Target: Competence/damage-inducible domain protein

Target sequence: MKLRLPHAPYIGNKIALDLSNCGFVSLLHGIEGISKVAQNFIEEDIKEEMKIEEKAREILEENLDEIEFMRADEHQLFWKIKHKLAENEGFILNWEDRYNHLAHKILDELYEEDLIEYSTSETRVKNVIFKAIDGYIKIYNEIEDVVNEKISNYKRKIVFGSEEYDLIFDRLYQEELKKKGFL

Starting minibinder sequence: NNLTPDERASWLYVMAVYLAIQDGGFPNISLRELLAYYREYREEKGLEPHEVSVDEFMEWLKEKFR

A model of the two together, with the target as the first chain:
Amino acid sequence: MKLRLPHAPYIGNKIALDLSNCGFVSLLHGIEGISKVAQNFIEEDIKEEMKIEEKAREILEENLDEIEFMRADEHQLFWKIKHKLAENEGFILNWEDRYNHLAHKILDELYEEDLIEYSTSETRVKNVIFKAIDGYIKIYNEIEDVVNEKISNYKRKIVFGSEEYDLIFDRLYQEELKKKGFL
Amino acid sequence: NNLTPDERASWLYVMAVYLAIQDGGFPNISLRELLAYYREYREEKGLEPHEVSVDEFMEWLKEKFR
């Protein structure tokens, strides 16, 4: 289960709302700034992984003839190259460690920018952020399946990957998020 | 090529590390040449494939081309 760039605004908003509702965090300047900071950190985490994957893909493409000659499993080799590249750059690939680290980075920035203050442990506040990220990751595939099914049931065929498909997908996705209590 | 299952598994890690190294100062050799060096290293050190430390092999290879 892998976050994508369009997910970042919704997760940022969820983080801000959960912090506002947890009972031990005070929002010093409202929700909007918190949501934006969280969104930016989530986007940068996603972009960093995308860069590593693109580099791994380029490496494979530059060596396809030799890889084929060696009968190497291209899929296994991609993941091993990605793992080594991530290690070289200090990018955490373990899902739980990655998003705990990201939650900690978001908390640090929110505190340093005077956007929040809290009357409890740092760990407890970080866990509110982590659980917002985790909760979103666990349900977004279900929402995507529902939305794609709804679009597939339209009388007029809408081409997957088209601008029109993406606009309709985004609208229906927001509707499903609302039903699930994430908006 | 004629790789045993144990050799193939070990070799996959060697390939991945070698291919992930992008910096200068490391030799630019084909994967076929790399396989020959990997086998030379194992013979020199008396290592079975599962005993190969990829980091130690890469250091050995780097010294080979100094």

Every structure here, and every gain, loss or tie in binding, is computed rather than measured.

## Variant 1: S30N+L31G

Problem: What's the verdict on the binder swaps S30N+L31G?

Solution: Unfavourable, with weaker predicted binding. In the parent, the best design so far, loop residue S30 grazes target E66, while L31 in helix 2 packs against E66 and hydrogen-bonds to it through the backbone. The variant cannot be placed reliably. Glycine may cost both packing and helix stability, but neither swap is tested alone.

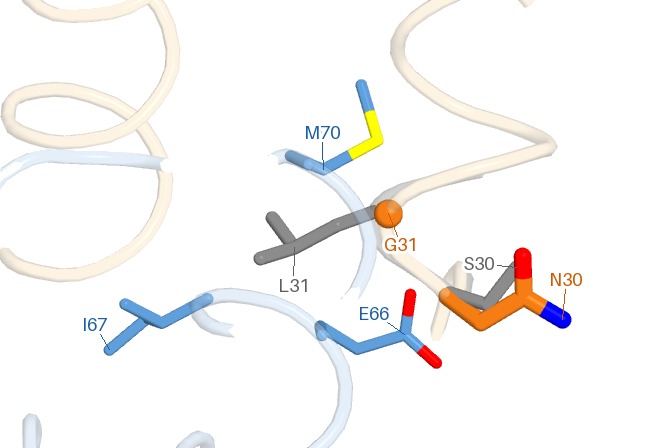
Binder swaps S30N+L31G near target E66, I67 and M70, with old side chains gray, new ones orange and target residues blue. The close-ups each come from a single predicted structure, whose polar contacts are dashed; the text counts only contacts that most of the models share.

## Variant 2: W11Y+L31M

Problem: Does binding rise after W11Y+L31M?

Solution: No, it is predicted to fall. The parent's W11, in helix 1, only brushes target M70, and its L31 rests on target E66. Although the swaps keep an aromatic ring and a nonpolar chain, no dependable pose emerges, so the contacts cannot explain the loss.

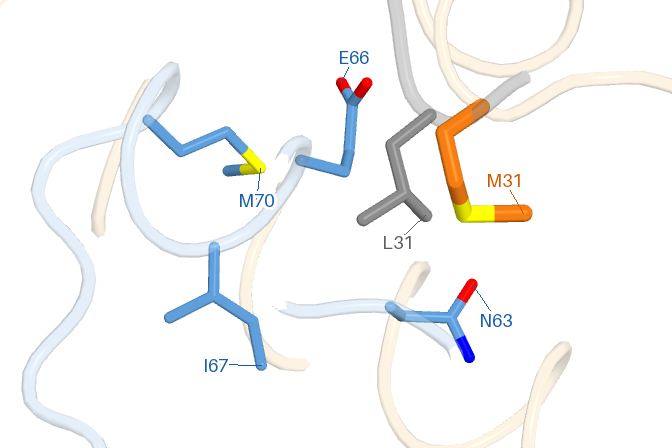
Binder swap L31M beside target N63, E66, I67 and M70.

## Variant 3: G24K

Problem: Is the G24K variant a poorer binder than the parent?

Solution: Yes, it is predicted to be poorer. Binder G24 lies in a loop with no lasting target contact, and the lysine version has no trustworthy pose. Glycine's flexibility may suit the loop in this parent, though that is only an inference.

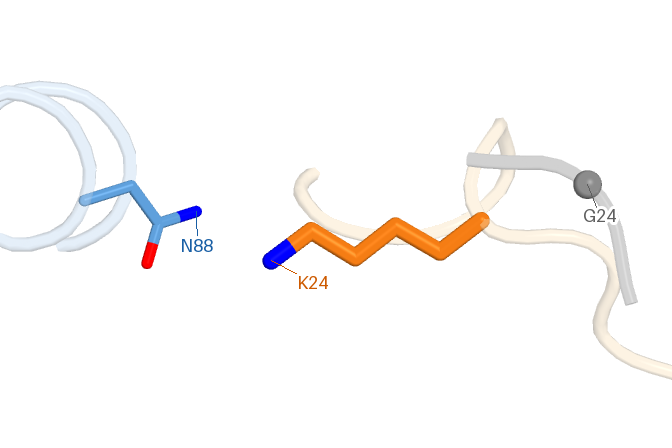
Binder swap G24K with target N88.

## Variant 4: W11F+I21D

Problem: Does W11F+I21D undermine what the parent already does well?

Solution: No, it builds on it in the predictions, and this variant becomes the parent. Where binder W11 only skims target M70, F11 packs against it, suggesting that the smaller ring fits the methionine better. Binder loop position 21 makes no steady contact as isoleucine or aspartate, but its share of the gain cannot be separated out.

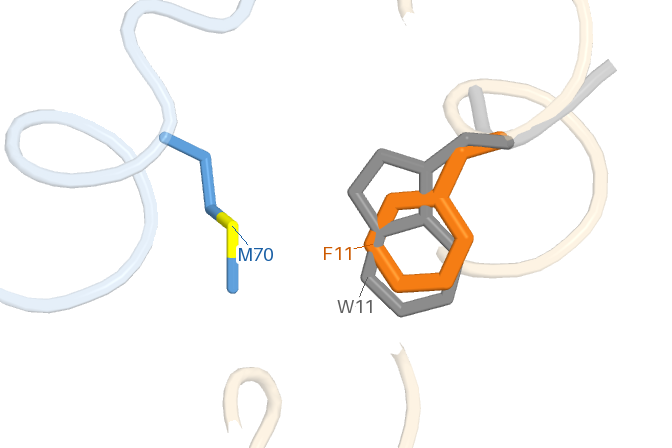
Binder swap W11F beside target M70.

## Variant 5: R8F+R32V

Problem: Does R8F+R32V give tighter, looser or the same binding?

Solution: Looser, as modelled. Binder R8 in helix 1 hydrogen-bonds to the backbone of target R71, whereas phenylalanine has no side-chain donor and hardly reaches it. In helix 2, binder V32 keeps the arginine's packing against target F69 but loses M70 and the backbone bond to E66. New packing of binder M15 against target A72 and L77 apparently does not compensate.

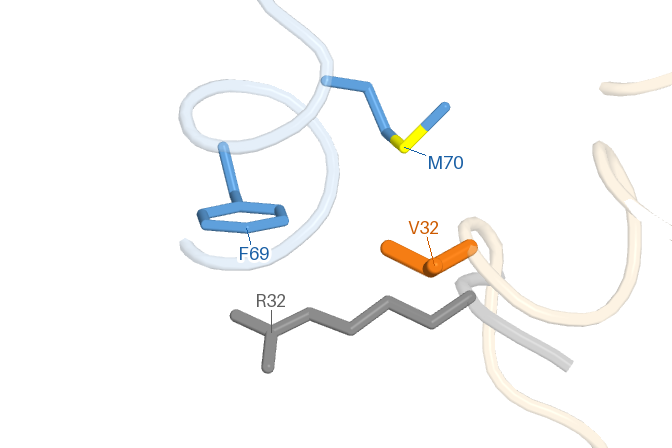
Binder swap R32V with target F69 and M70.

## Variant 6: L19S+A20L

Problem: What's the verdict on L19S+A20L?

Solution: Very unfavourable, with far weaker predicted binding. At the end of the parent's helix 1, L19 lies against target I59 and I81, while A20 sits against target K84 and L85 and makes a backbone hydrogen bond to N88. The variant finds no convincing pose. Serine probably gives up nonpolar packing, and leucine may crowd a space suited to alanine.

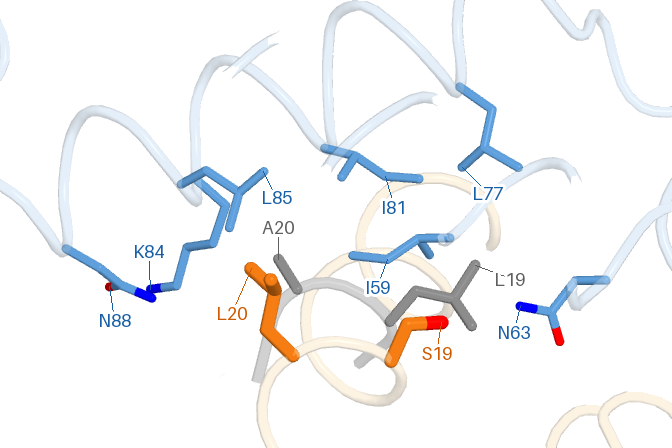
Binder swaps L19S+A20L among target I59, I81, K84, L85 and N88.

## Variant 7: A16G+L31E

Problem: Does binding rise after A16G+L31E?

Solution: No, computed binding falls. Binder A16 nestles against target K80 and I81, which glycine only brushes. Binder E31 trades the leucine's contacts with target E66 for packing against I67, E68 and F69 and hydrogen bonds to the backbone of E68, F69 and M70. The pose shifts, pulling binder L19 off target I59 and binder L35 off target M70. The new bonds seem not to repay the lost packing.

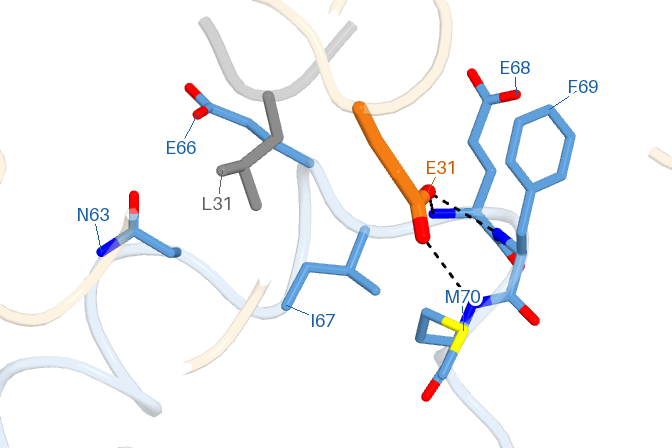
Binder swap L31E alongside target E66, I67, E68, F69 and M70.

## Variant 8: L12M+G24K

Problem: Is the L12M+G24K variant a poorer binder than the parent?

Solution: No, it is predicted to be better, and both swaps carry forward. In helix 1, binder M12 keeps the leucine's contacts with target L77 and K80 and exchanges Q76 for A72. Binder Y13 also gains a hydrogen bond to target K80. Binder K24 makes no steady contact, and G24K alone fares worse in the starting design, so flexible methionine is the likelier contributor, though this is unproven.

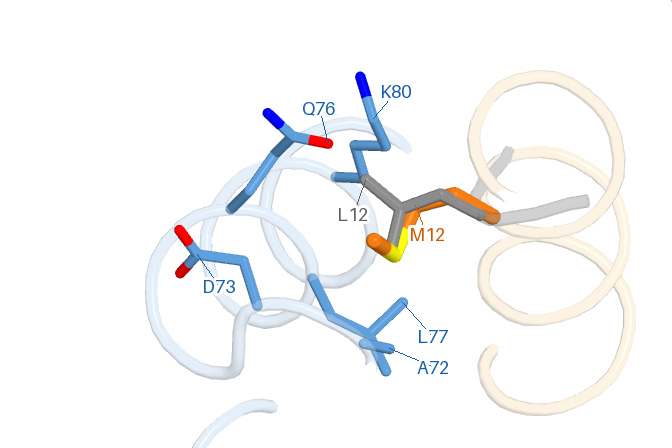
Binder swap L12M among target A72, D73, Q76, L77 and K80.

## Variant 9: F11L

Problem: Does F11L undermine what the parent already does well?

Solution: Yes, it undermines predicted binding. Both side chains pack against target M70, but a flat ring may cover methionine better. Elsewhere, binder R8 comes close to the like-charged target R71, and binder D21 gains a hydrogen bond to target N88, so the contacts give no single clear cause.

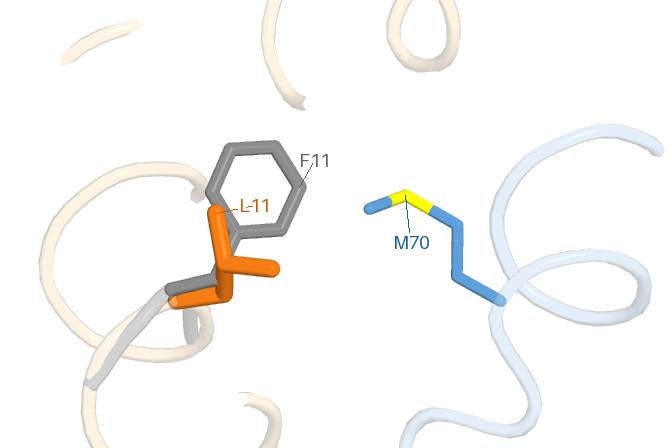
Binder swap F11L beside target M70.

## Variant 10: M12L+L35I

Problem: Is binding tighter, looser or the same with M12L+L35I?

Solution: Looser, by prediction. Restoring binder L12 trades target A72 for Q76, while binder position 35, in helix 2, stays on target M70. Hydrogen bonds from binder Y13 to target K80 and from binder N1 to the target's F69 backbone disappear, and binder R8 nears the positive target R71. This fits a preference for methionine over leucine at 12, although L35I may contribute.

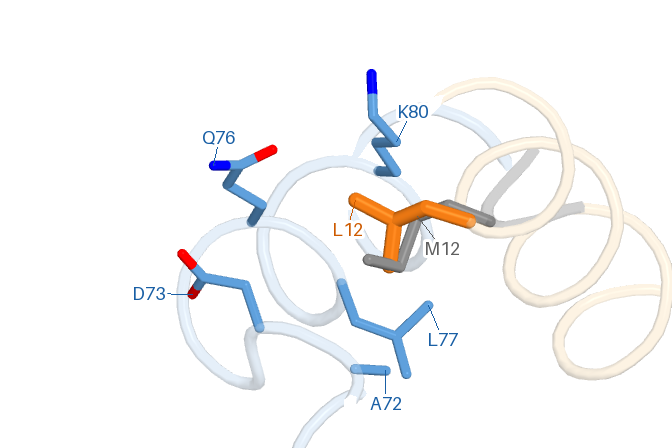
Binder swap M12L with target A72, D73, Q76, L77 and K80.

## Variant 11: M12E+L35M

Problem: What's the verdict on M12E+L35M?

Solution: Neutral. Predicted binding is about unchanged, and the parent stays. Binder E12 gives up packing against target A72 and L77 but forms a salt bridge with K80 and a hydrogen bond to the D73 backbone. Binder M35 still meets target M70. Binder D21 gains a salt bridge with target K84 and a hydrogen bond to N88, while binder N1, R8 and Y13 lose hydrogen bonds. The gains and losses appear to cancel.

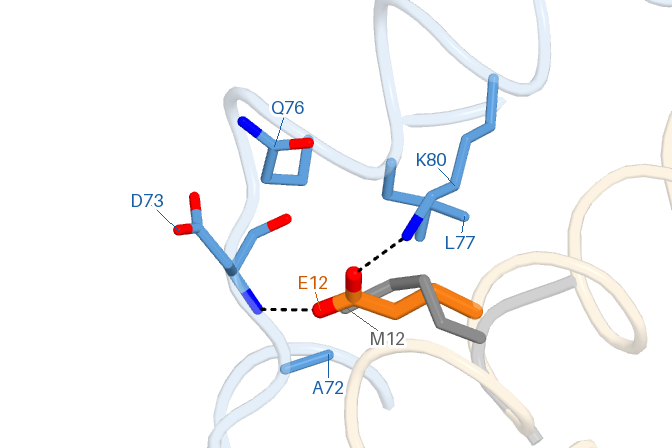
Binder swap M12E near target A72, D73, Q76, L77 and K80.

## Variant 12: M15Q+L35Y

Problem: Does binding rise after M15Q+L35Y?

Solution: No, it is predicted to fall steeply. The parent's M15 and L35 press on target M70 from helices 1 and 2, and the variant has no reliable pose. Polar glutamine may suit this nonpolar cluster poorly, tyrosine may be too bulky, or both.

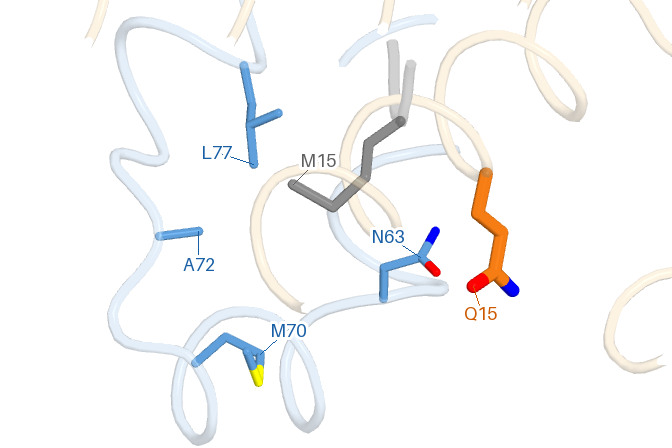
Binder swap M15Q among target N63, M70, A72 and L77.

## Variant 13: Y13D

Problem: Is the Y13D variant a poorer binder than the parent?

Solution: No, it is modelled as a better binder and becomes the parent. Binder Y13, in helix 1, packs against target K80 and hydrogen-bonds to it. Aspartate replaces these contacts with a salt bridge. This lone swap accounts for the gain, probably because a negative charge complements lysine better than a neutral hydroxyl does.

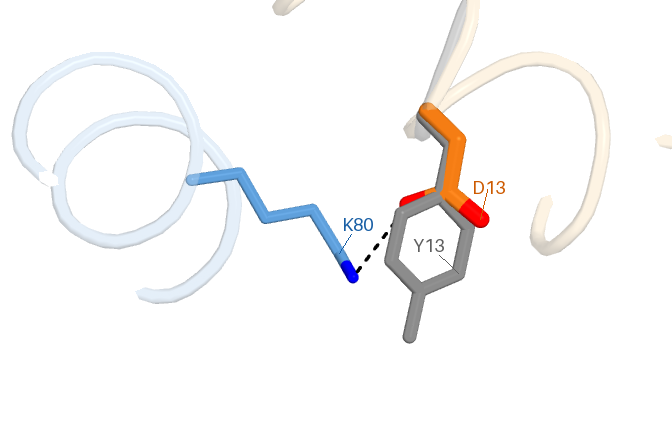
Binder swap Y13D beside target K80.

## Variant 14: L3M

Problem: Does L3M undermine what the parent already does well?

Solution: No, it keeps pace in predicted binding, and the parent is retained. Binder position 3, in the opening loop, rests against target M70 either way. The two nonpolar side chains are similar in size and seem to do the same job.

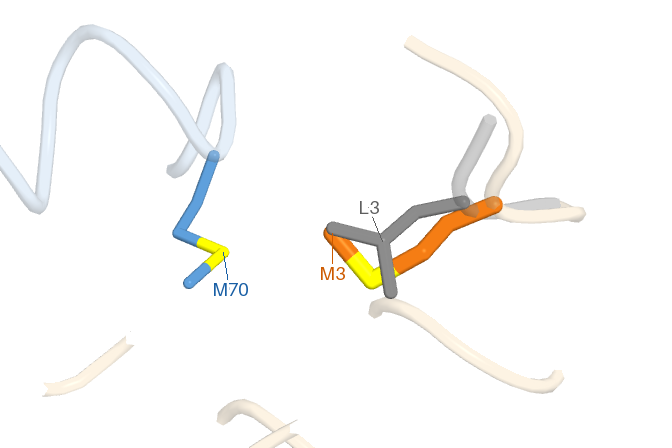
Binder swap L3M beside target M70.

## Variant 15: L19V+Q22V

Problem: Does L19V+Q22V make binding tighter, looser or the same?

Solution: Looser, as computed. Binder V19 still contacts target I59 and I81, but valine is shorter than leucine and less suited to a helix, which may matter. In the binder's loop, V22 loses the glutamine's faint contacts with target K55, I59 and L85. Despite some new contacts elsewhere, binder L31 also loses its backbone bond to target E66 and its packing against M70.

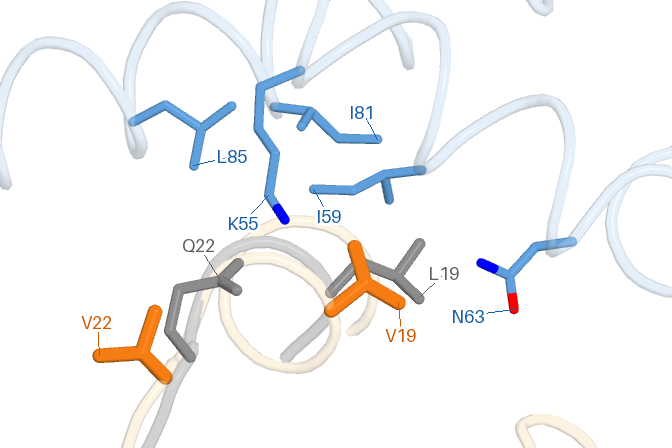
Binder swaps L19V+Q22V with target K55, I59, N63, I81 and L85.

## Variant 16: L3Y

Problem: What's the verdict on L3Y?

Solution: Neutral. Expected binding is about the same, so the swap is not kept. Binder Y3 hydrogen-bonds to the backbone of target M70 in place of the leucine's packing, while binder R8 loses its own bond there and binder F11 loses its packing against M70. New contacts of binder L19 with target N63 and binder L31 with target I67 may offset this.

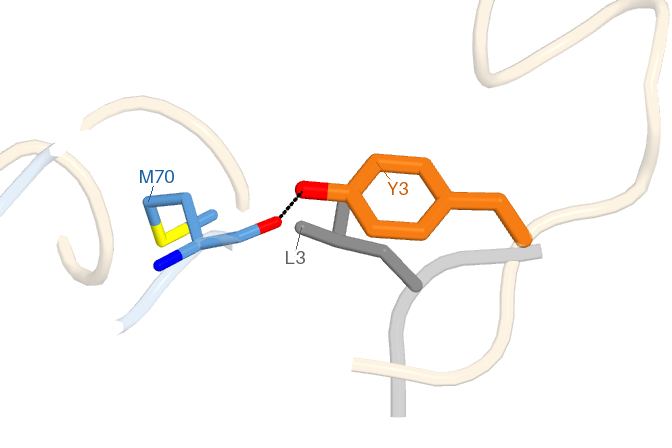
Binder swap L3Y beside target M70.

## What the target wants

The best design overall is variant 13, which carries W11F+L12M+Y13D+I21D+G24K and is predicted to bind far better than the start.

Final sequence: NNLTPDERASFMDVMAVYLADQDKGFPNISLRELLAYYREYREEKGLEPHEVSVDEFMEWLKEKFR

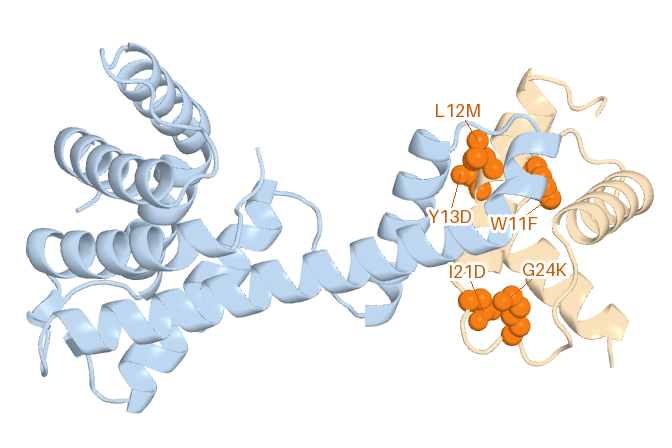
The final complex, with the target pale blue, the binder pale orange and side chains that differ from the start as orange spheres.

The predictions favor a nonpolar cluster around target M70, built from binder L3, F11, M15, L31 and L35. Phenylalanine does better than leucine at 11, while position 3 also accepts methionine or tyrosine. Beside this cluster, binder R8 hydrogen-bonds to the target backbone, R32 lies against target F69, and the backbone of binder L31 bonds to target E66.

Along helix 1, they favor aspartate at 13 to pair with target K80 and methionine at 12 to reach target A72 and L77, though glutamate at 12 keeps pace when accompanied by L35M. Small alanines at 16 and 20 fit against target K80, I81, K84 and L85, and leucine at 19 covers target I59 and I81. Binder D21 and K24 make no steady contact, and their own value is unresolved.

The predictions argue most strongly against L19S+A20L and M15Q+L35Y, each of which makes one nonpolar contact polar and enlarges another. Variants that replace binder L31, remove both R8 and R32, or shorten A16 or L19 also fare worse, although these cautions all rest on paired swaps.